Shaping a minibinder against a HicA family toxin

Our target is a HicA family toxin, or possibly one domain of it, from a type II toxin-antitoxin system in Verrucomicrobiota. Its binding site spans a helix, neighboring strands, and loops carrying histidines and prolines.

Here is the target: MPKPISRRELIRRLKLLGWSGPYGGGKHMNMVNSQGRPIPIPNPHGGDIDWSLTKRILQQAGIDPNEWDKLA

And here is our 84-residue starting binder: GPPKELTEEEQDAFWERVIKKEIQLAIENGKNAEEALDAIDILIKRVSFDGDPEDEEDKKAYKRFMKKARELIKEAVEKGLLKQ

Folding the sequences together gives this model.
Amino acid sequence: MPKPISRRELIRRLKLLGWSGPYGGGKHMNMVNSQGRPIPIPNPHGGDIDWSLTKRILQQAGIDPNEWDKLA
Amino acid sequence: GPPKELTEEEQDAFWERVIKKEIQLAIENGKNAEEALDAIDILIKRVSFDGDPEDEEDKKAYKRFMKKARELIKEAVEKGLLKQ
């Protein structure tokens, strides 16, 4: 099971995959793809973002977990 | 400067899009209504909350988003798109 990652690392990888942002600020921060589809970006009070939450974000984004892992 | 906070209308539109995507994923993956709702609940709780369980605006937003989720799930089940 992949290790937890920081919000900064999550955003870094999403940008490499063509997502822009973050936008919205606060508790409803999001990033969008070139077609304007939004995904939620967690506000990780208390540390890193675990794999179960990251996996849901990847599913929202339509990102292949194997391609995601290569960006580590 | 930092990104501006979403208005309530913008929050609702954003979360409705997230909810609809979760329902579509549940349909594509053969999940049932309970599993779809659970996935939505996890996203809302883990993303919207900043760890203060006494934040009244968070409680209101959570209730509003979950009400929308239940409505959309019910519609998908009634249309035969999502299994119970």
């Amino acid at each position: 099971m992949p290790k937890p990652i920081s919000r900064r690392e999550l955003i870094r990888r999403l940008k490499l995959l063509g997502w822009s942002g973050p936008y919205g600020g606060g508790k409803h921060m999001n990033m969008v793809n070139s077609q304007g589809r939004p995904i939620p970006i967690p506000n990780p009070h208390g540390g890193d973002i675990d794999w179960s939450l990251t996996k849901r974000i990847l599913q929202q984004a339509g990102i292949d977990p194997n391609e995601w892992d290569k960006l580590a | 400067g930092p990104p501006k906070e979403l208005t309530e209308e913008e929050q609702d539109a954003f979360w409705e899009r997230v909810i609809k995507k979760e329902i579509q994923l549940a349909i594509e993956n053969g999940k049932n209504a309970e599993e779809a709702l659970d996935a939505i609940d996890i996203l809302i709780k883990r993303v919207s909350f900043d760890g203060d369980p006494e934040d009244e605006e968070d409680k209101k937003a959570y209730k509003r988003f979950m009400k929308k989720a239940r409505e959309l799930i019910k519609e998908a089940v009634e249309k035969g798109l999502l299994k119970q």

Every structure and binding outcome here comes from a predictive model rather than a measurement.

At the start, the binder's first helix lies across target P38 to P40 and reaches target R56 and Q60. Its second helix also meets the target helix, while binder D55 and D58 pair with target K27. Each trial edits the running best, initially this design.

1. If we introduce P3I and D50N, what we see is far looser predicted binding. Both edits sit in binder loops, where P3 rests against target Y23 and G24, and D50 against target H45. The model cannot place the variant reliably, so we have no new contacts to separate the edits.

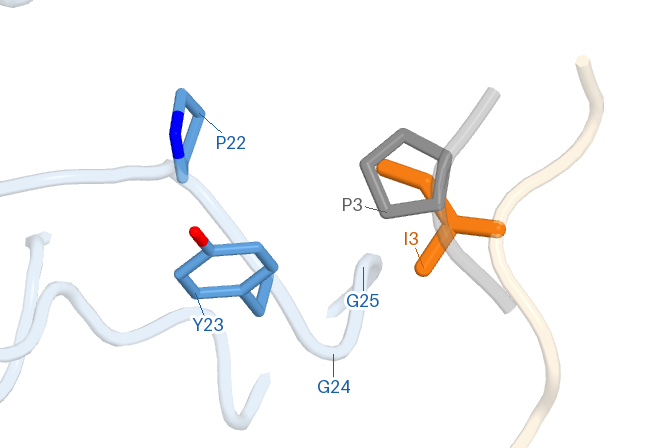
P3I overlaid on the earlier pose near target Y23 and G24, with the old side chain gray, the new one orange and target residues blue. Each close-up shows one of several predicted models, with close polar atoms joined by dashes; the description keeps to bonds found in a majority of the models.

2. Here is the call for F14M and K21R, both in the first helix: predicted binding is up. Methionine keeps phenylalanine's contacts with target P38, I39 and P40, but leaves H28 and N30. Arginine escapes lysine's closeness to the positive target R37 and hydrogen-bonds to the backbone of target Q59. Flexible packing or that bond may help, though the pose also shifts. We carry both edits forward.

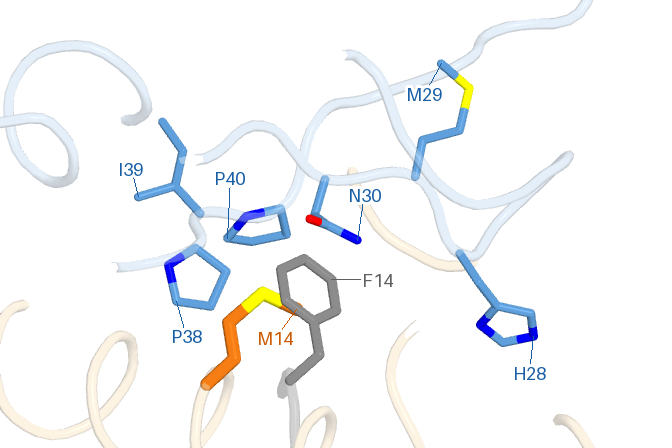
F14M beside target H28, N30 and P38 to P40.

3. Per the model, E5I with V18K probably lowers affinity sharply. Binder E5, in a loop, only grazes target G24, whereas V18, in the first helix, nestles against target P40 and Q60. No dependable pose emerges, plausibly because lysine brings a charge into a snug, partly nonpolar spot.

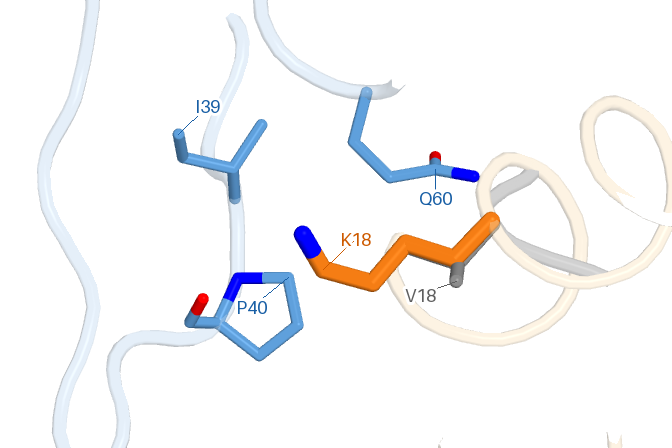
V18K overlaid on the earlier pose near target P40 and Q60.

4. A note on L6F with E22Q: predicted binding goes far down. The loop leucine touches target N30 and P38, and the first-helix glutamate makes a salt bridge to target R56 and a hydrogen bond to Q60. The variant's placement is uncertain. Glutamine cannot supply the charge, but the bulkier ring could also be responsible.

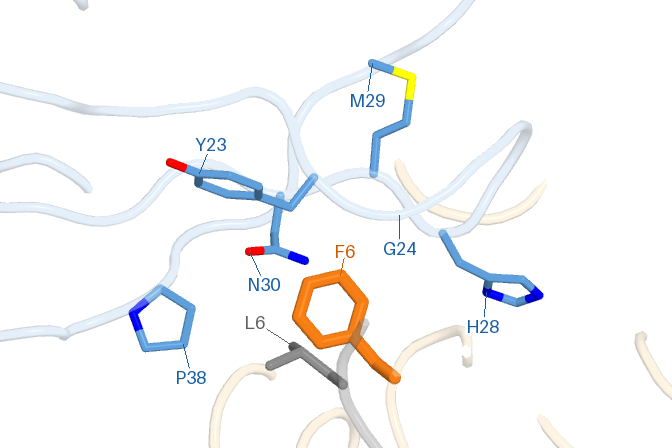
L6F overlaid on the earlier pose near target N30 and P38.

5. In the prediction, Q11N with L43Q appears to compromise binding severely. Binder Q11, in the first helix, hydrogen-bonds to target H28, and L43, in the second, leans on target R56. We get no trustworthy pose, so shorter reach and lost nonpolar packing both remain possible explanations.

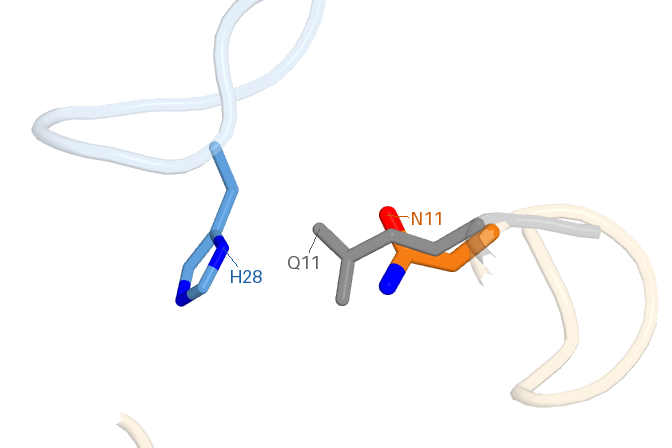
Q11N overlaid on the earlier pose near target H28.

6. If we introduce E5L and E22Y, we see much looser modelled binding, with no settled pose. Binder E5 hardly meets the target, so suspicion falls on position 22, where a large neutral ring replaces the charged partner of target R56.

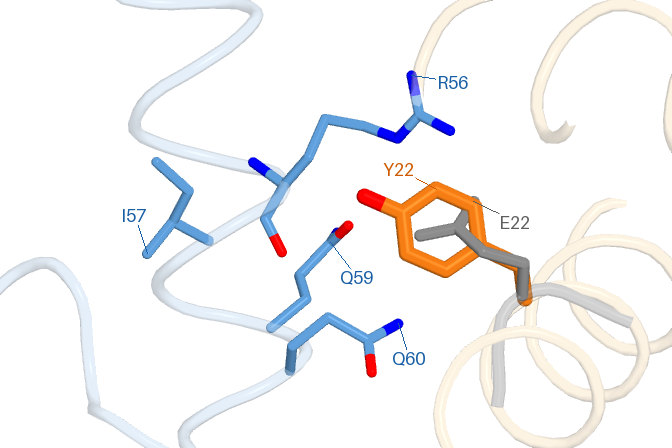
E22Y overlaid on the earlier pose near target R56 and Q60.

7. The call for P3Y and R46Y: computed binding is down. Either residue at binder position 3 just brushes target Y23. In the second helix, tyrosine preserves arginine's contact with target L53 but gives up the salt bridge to target D50, suggesting that packing alone does not replace the charge.

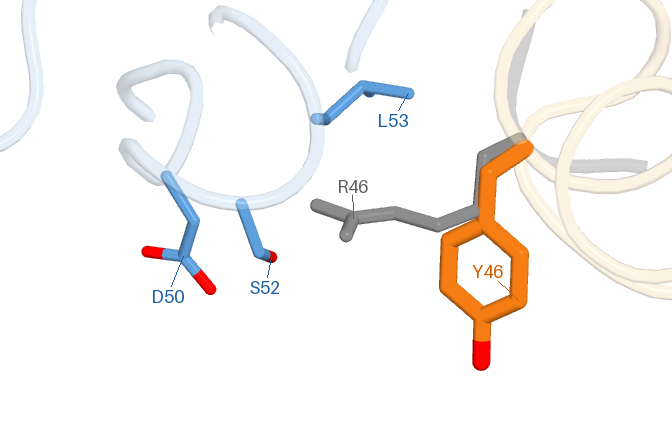
R46Y beside target D50, S52 and L53.

8. Per the model, R17H with L43F probably lowers affinity a great deal. Histidine, in the first helix, adds a hydrogen bond to target R37, and phenylalanine spreads beyond target R56 to L53 and Q60. Meanwhile, binder Q11 loses its bond to target H28, and binder V47 leaves target P42. The larger ring may disturb the fit, but the contacts do not clearly explain so large a drop.

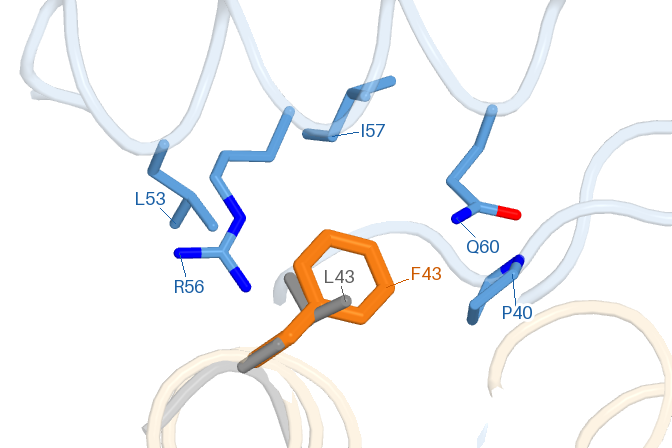
L43F beside target L53, R56 and Q60.

9. On P3N with L6S: expected binding falls steeply. Asparagine has no lasting target contact. Serine trades leucine's packing against target N30 and P38 for contact with target Y23 and a hydrogen bond to the G24 backbone. The binder sits differently, perhaps because its loop has lost a nonpolar anchor.

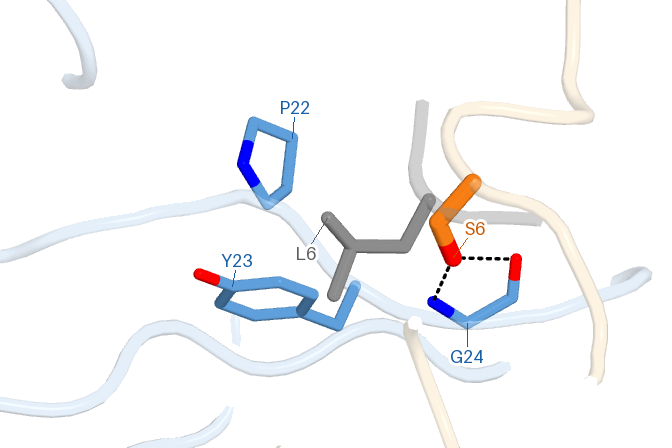
L6S near target Y23 and G24, with the old binder overlaid on the new pose.

10. As computed, V47R with D50L appears to compromise binding badly, and the binder finds no convincing position. Beforehand, V47 in its second helix covers target P40, I41 and P42, and its D50 hydrogen-bonds to target H45. Both edits look mismatched: a charge faces a nonpolar patch, and leucine's side chain cannot hydrogen-bond.

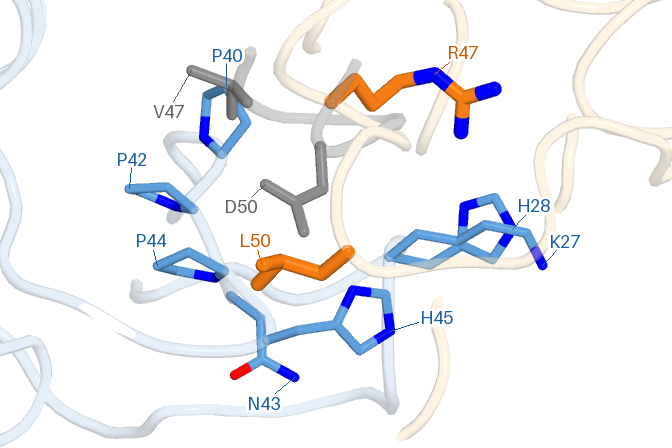
V47R and D50L overlaid on the earlier pose near target P40, P42 and H45.

11. If we introduce Q11H and R17D, we see tighter predicted binding. Histidine gives up the hydrogen bond to target H28, and aspartate only skims target R37, where arginine made fuller contact. Elsewhere, binder M14 gains target N30, and binder R21 settles against target R37 despite their like charges. Less positive charge near R37 may be the benefit, though neither edit is isolated. Both join the running best.

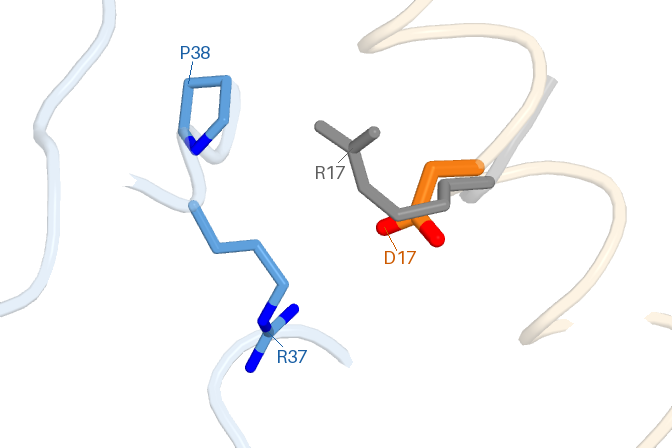
R17D beside target R37 and P38.

12. Here is the call for K4E and S48M: predicted binding is about flat. Binder position 4, in a loop, lets go of target Y23, and position 48, in the second helix, loses its hydrogen bond to the backbone of target K27. Binder D55 also loses its salt bridge. New packing, including binder F49 against target K27, may compensate. We keep neither edit.

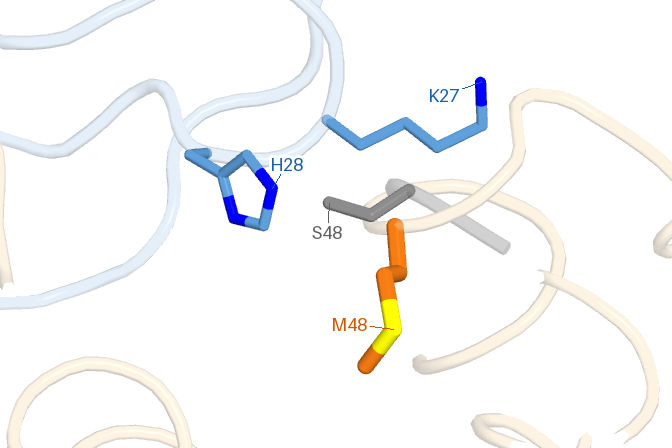
S48M beside target K27 and H28.

13. Per the model, K4P with A39L probably leaves affinity about the same. Proline drops the contact with target Y23. Leucine, in the second helix, retains alanine's backbone hydrogen bond to target R56 and adds packing there. These effects may be small or may cancel, and the running best stands.

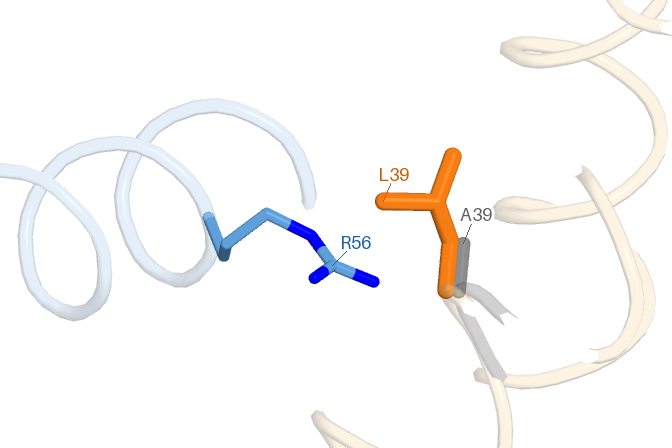
A39L beside target R56.

14. A note on L43V with D50L: modelled binding goes far down. Valine still reaches target R56, but leucine leaves target H45 and merely grazes H28. Binder V18 also loses its backbone bond to target Q60. The loop may need its polar residue, although valine, shorter and less suited to helices, could contribute.

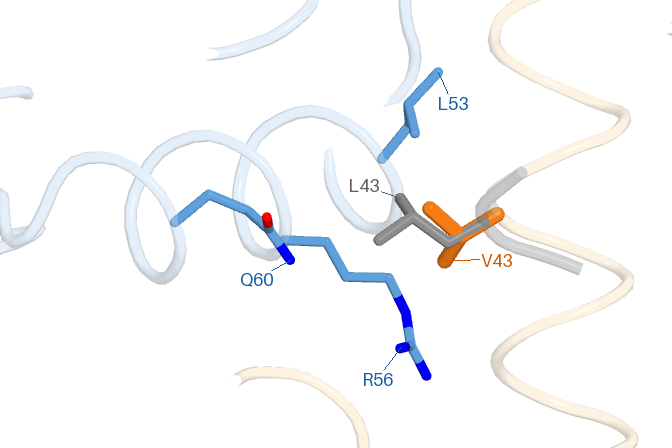
L43V beside target L53, R56 and Q60.

15. In the prediction, E22Q with A39L appears to weaken binding greatly, leaving no reliable pose. Both positions originally bond to target R56. Since A39L is tolerated in trial 13, the likelier cause is the loss of glutamate's salt bridge, even with a replacement of similar size.

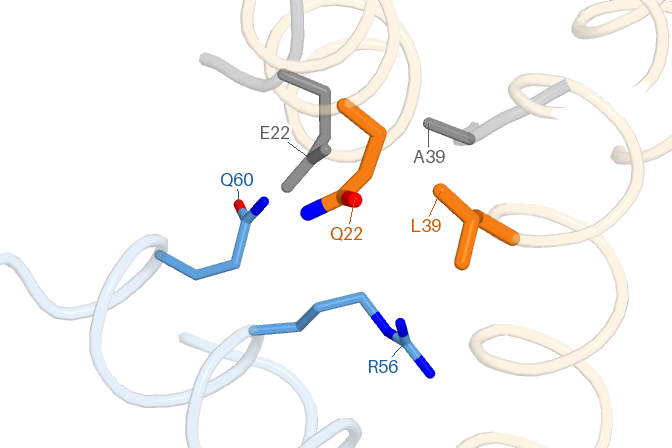
E22Q and A39L near target R56 and Q60.

16. If we introduce D17R and R46Y, we see far looser computed binding. Arginine gains a hydrogen bond to the backbone of target P38 but puts positive charge beside target R37. Tyrosine keeps target L53 while losing the links to target D50 and S52. Both changes plausibly worsen the charge match, echoing trials 7 and 11.

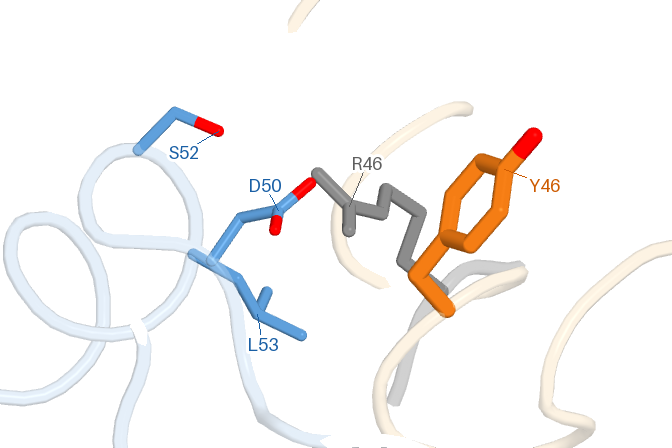
R46Y beside target D50, S52 and L53.

17. The call for A39L and I42L, both in the second helix: predicted binding is roughly level. Binder L39 again adds packing against target R56, while position 42 stays at the fringe of that residue. Extra bulk here seems to offer little, and we keep neither edit.

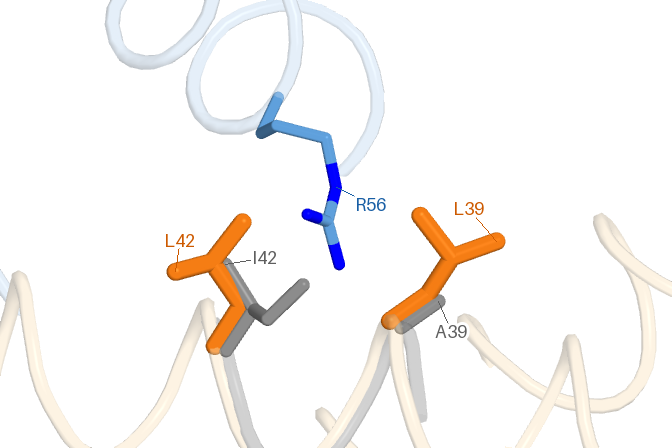
A39L and I42L beside target R56.

The overall best comes from trial 11. It carries Q11H, F14M, R17D and K21R, and is predicted to bind far better than the start, with a confidently modelled interface.

Here is its sequence: GPPKELTEEEHDAMWEDVIKREIQLAIENGKNAEEALDAIDILIKRVSFDGDPEDEEDKKAYKRFMKKARELIKEAVEKGLLKQ

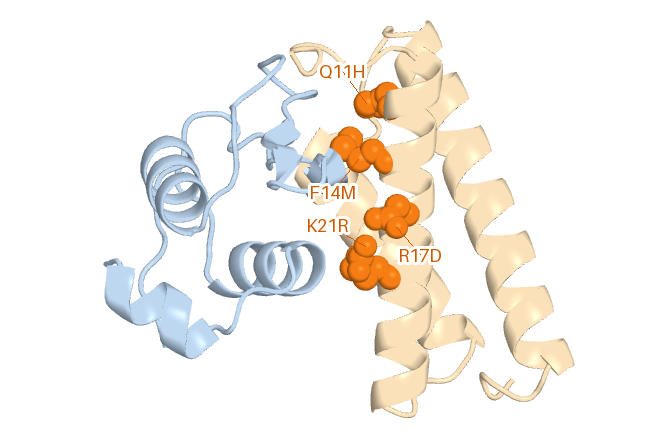
The whole final complex, with the target pale blue, the binder pale orange and side chains that differ from the start as orange spheres.

So what does this target want? Our edits come in pairs, so these are inferences. The predictions favor complementary charges: most clearly glutamate at binder position 22 for target R56, then arginine at binder position 46 for target D50. They also favor nonpolar side chains over target P38 to P42, supplied by binder M14, V18 and V47, with leucines at binder positions 6 and 43 against target N30 and R56, respectively.

Around that core, the favored combination has binder H11, D17 and R21, and keeps binder D50 beside target H45. The predictions argue against neutralizing binder E22 or R46, putting positive charge at positions 18 or 47, changing the size or polarity of those leucines, or making position 50 nonpolar. Binder positions 4, 39, 42 and 48 look more forgiving, though the edits tried there bring no predicted gain.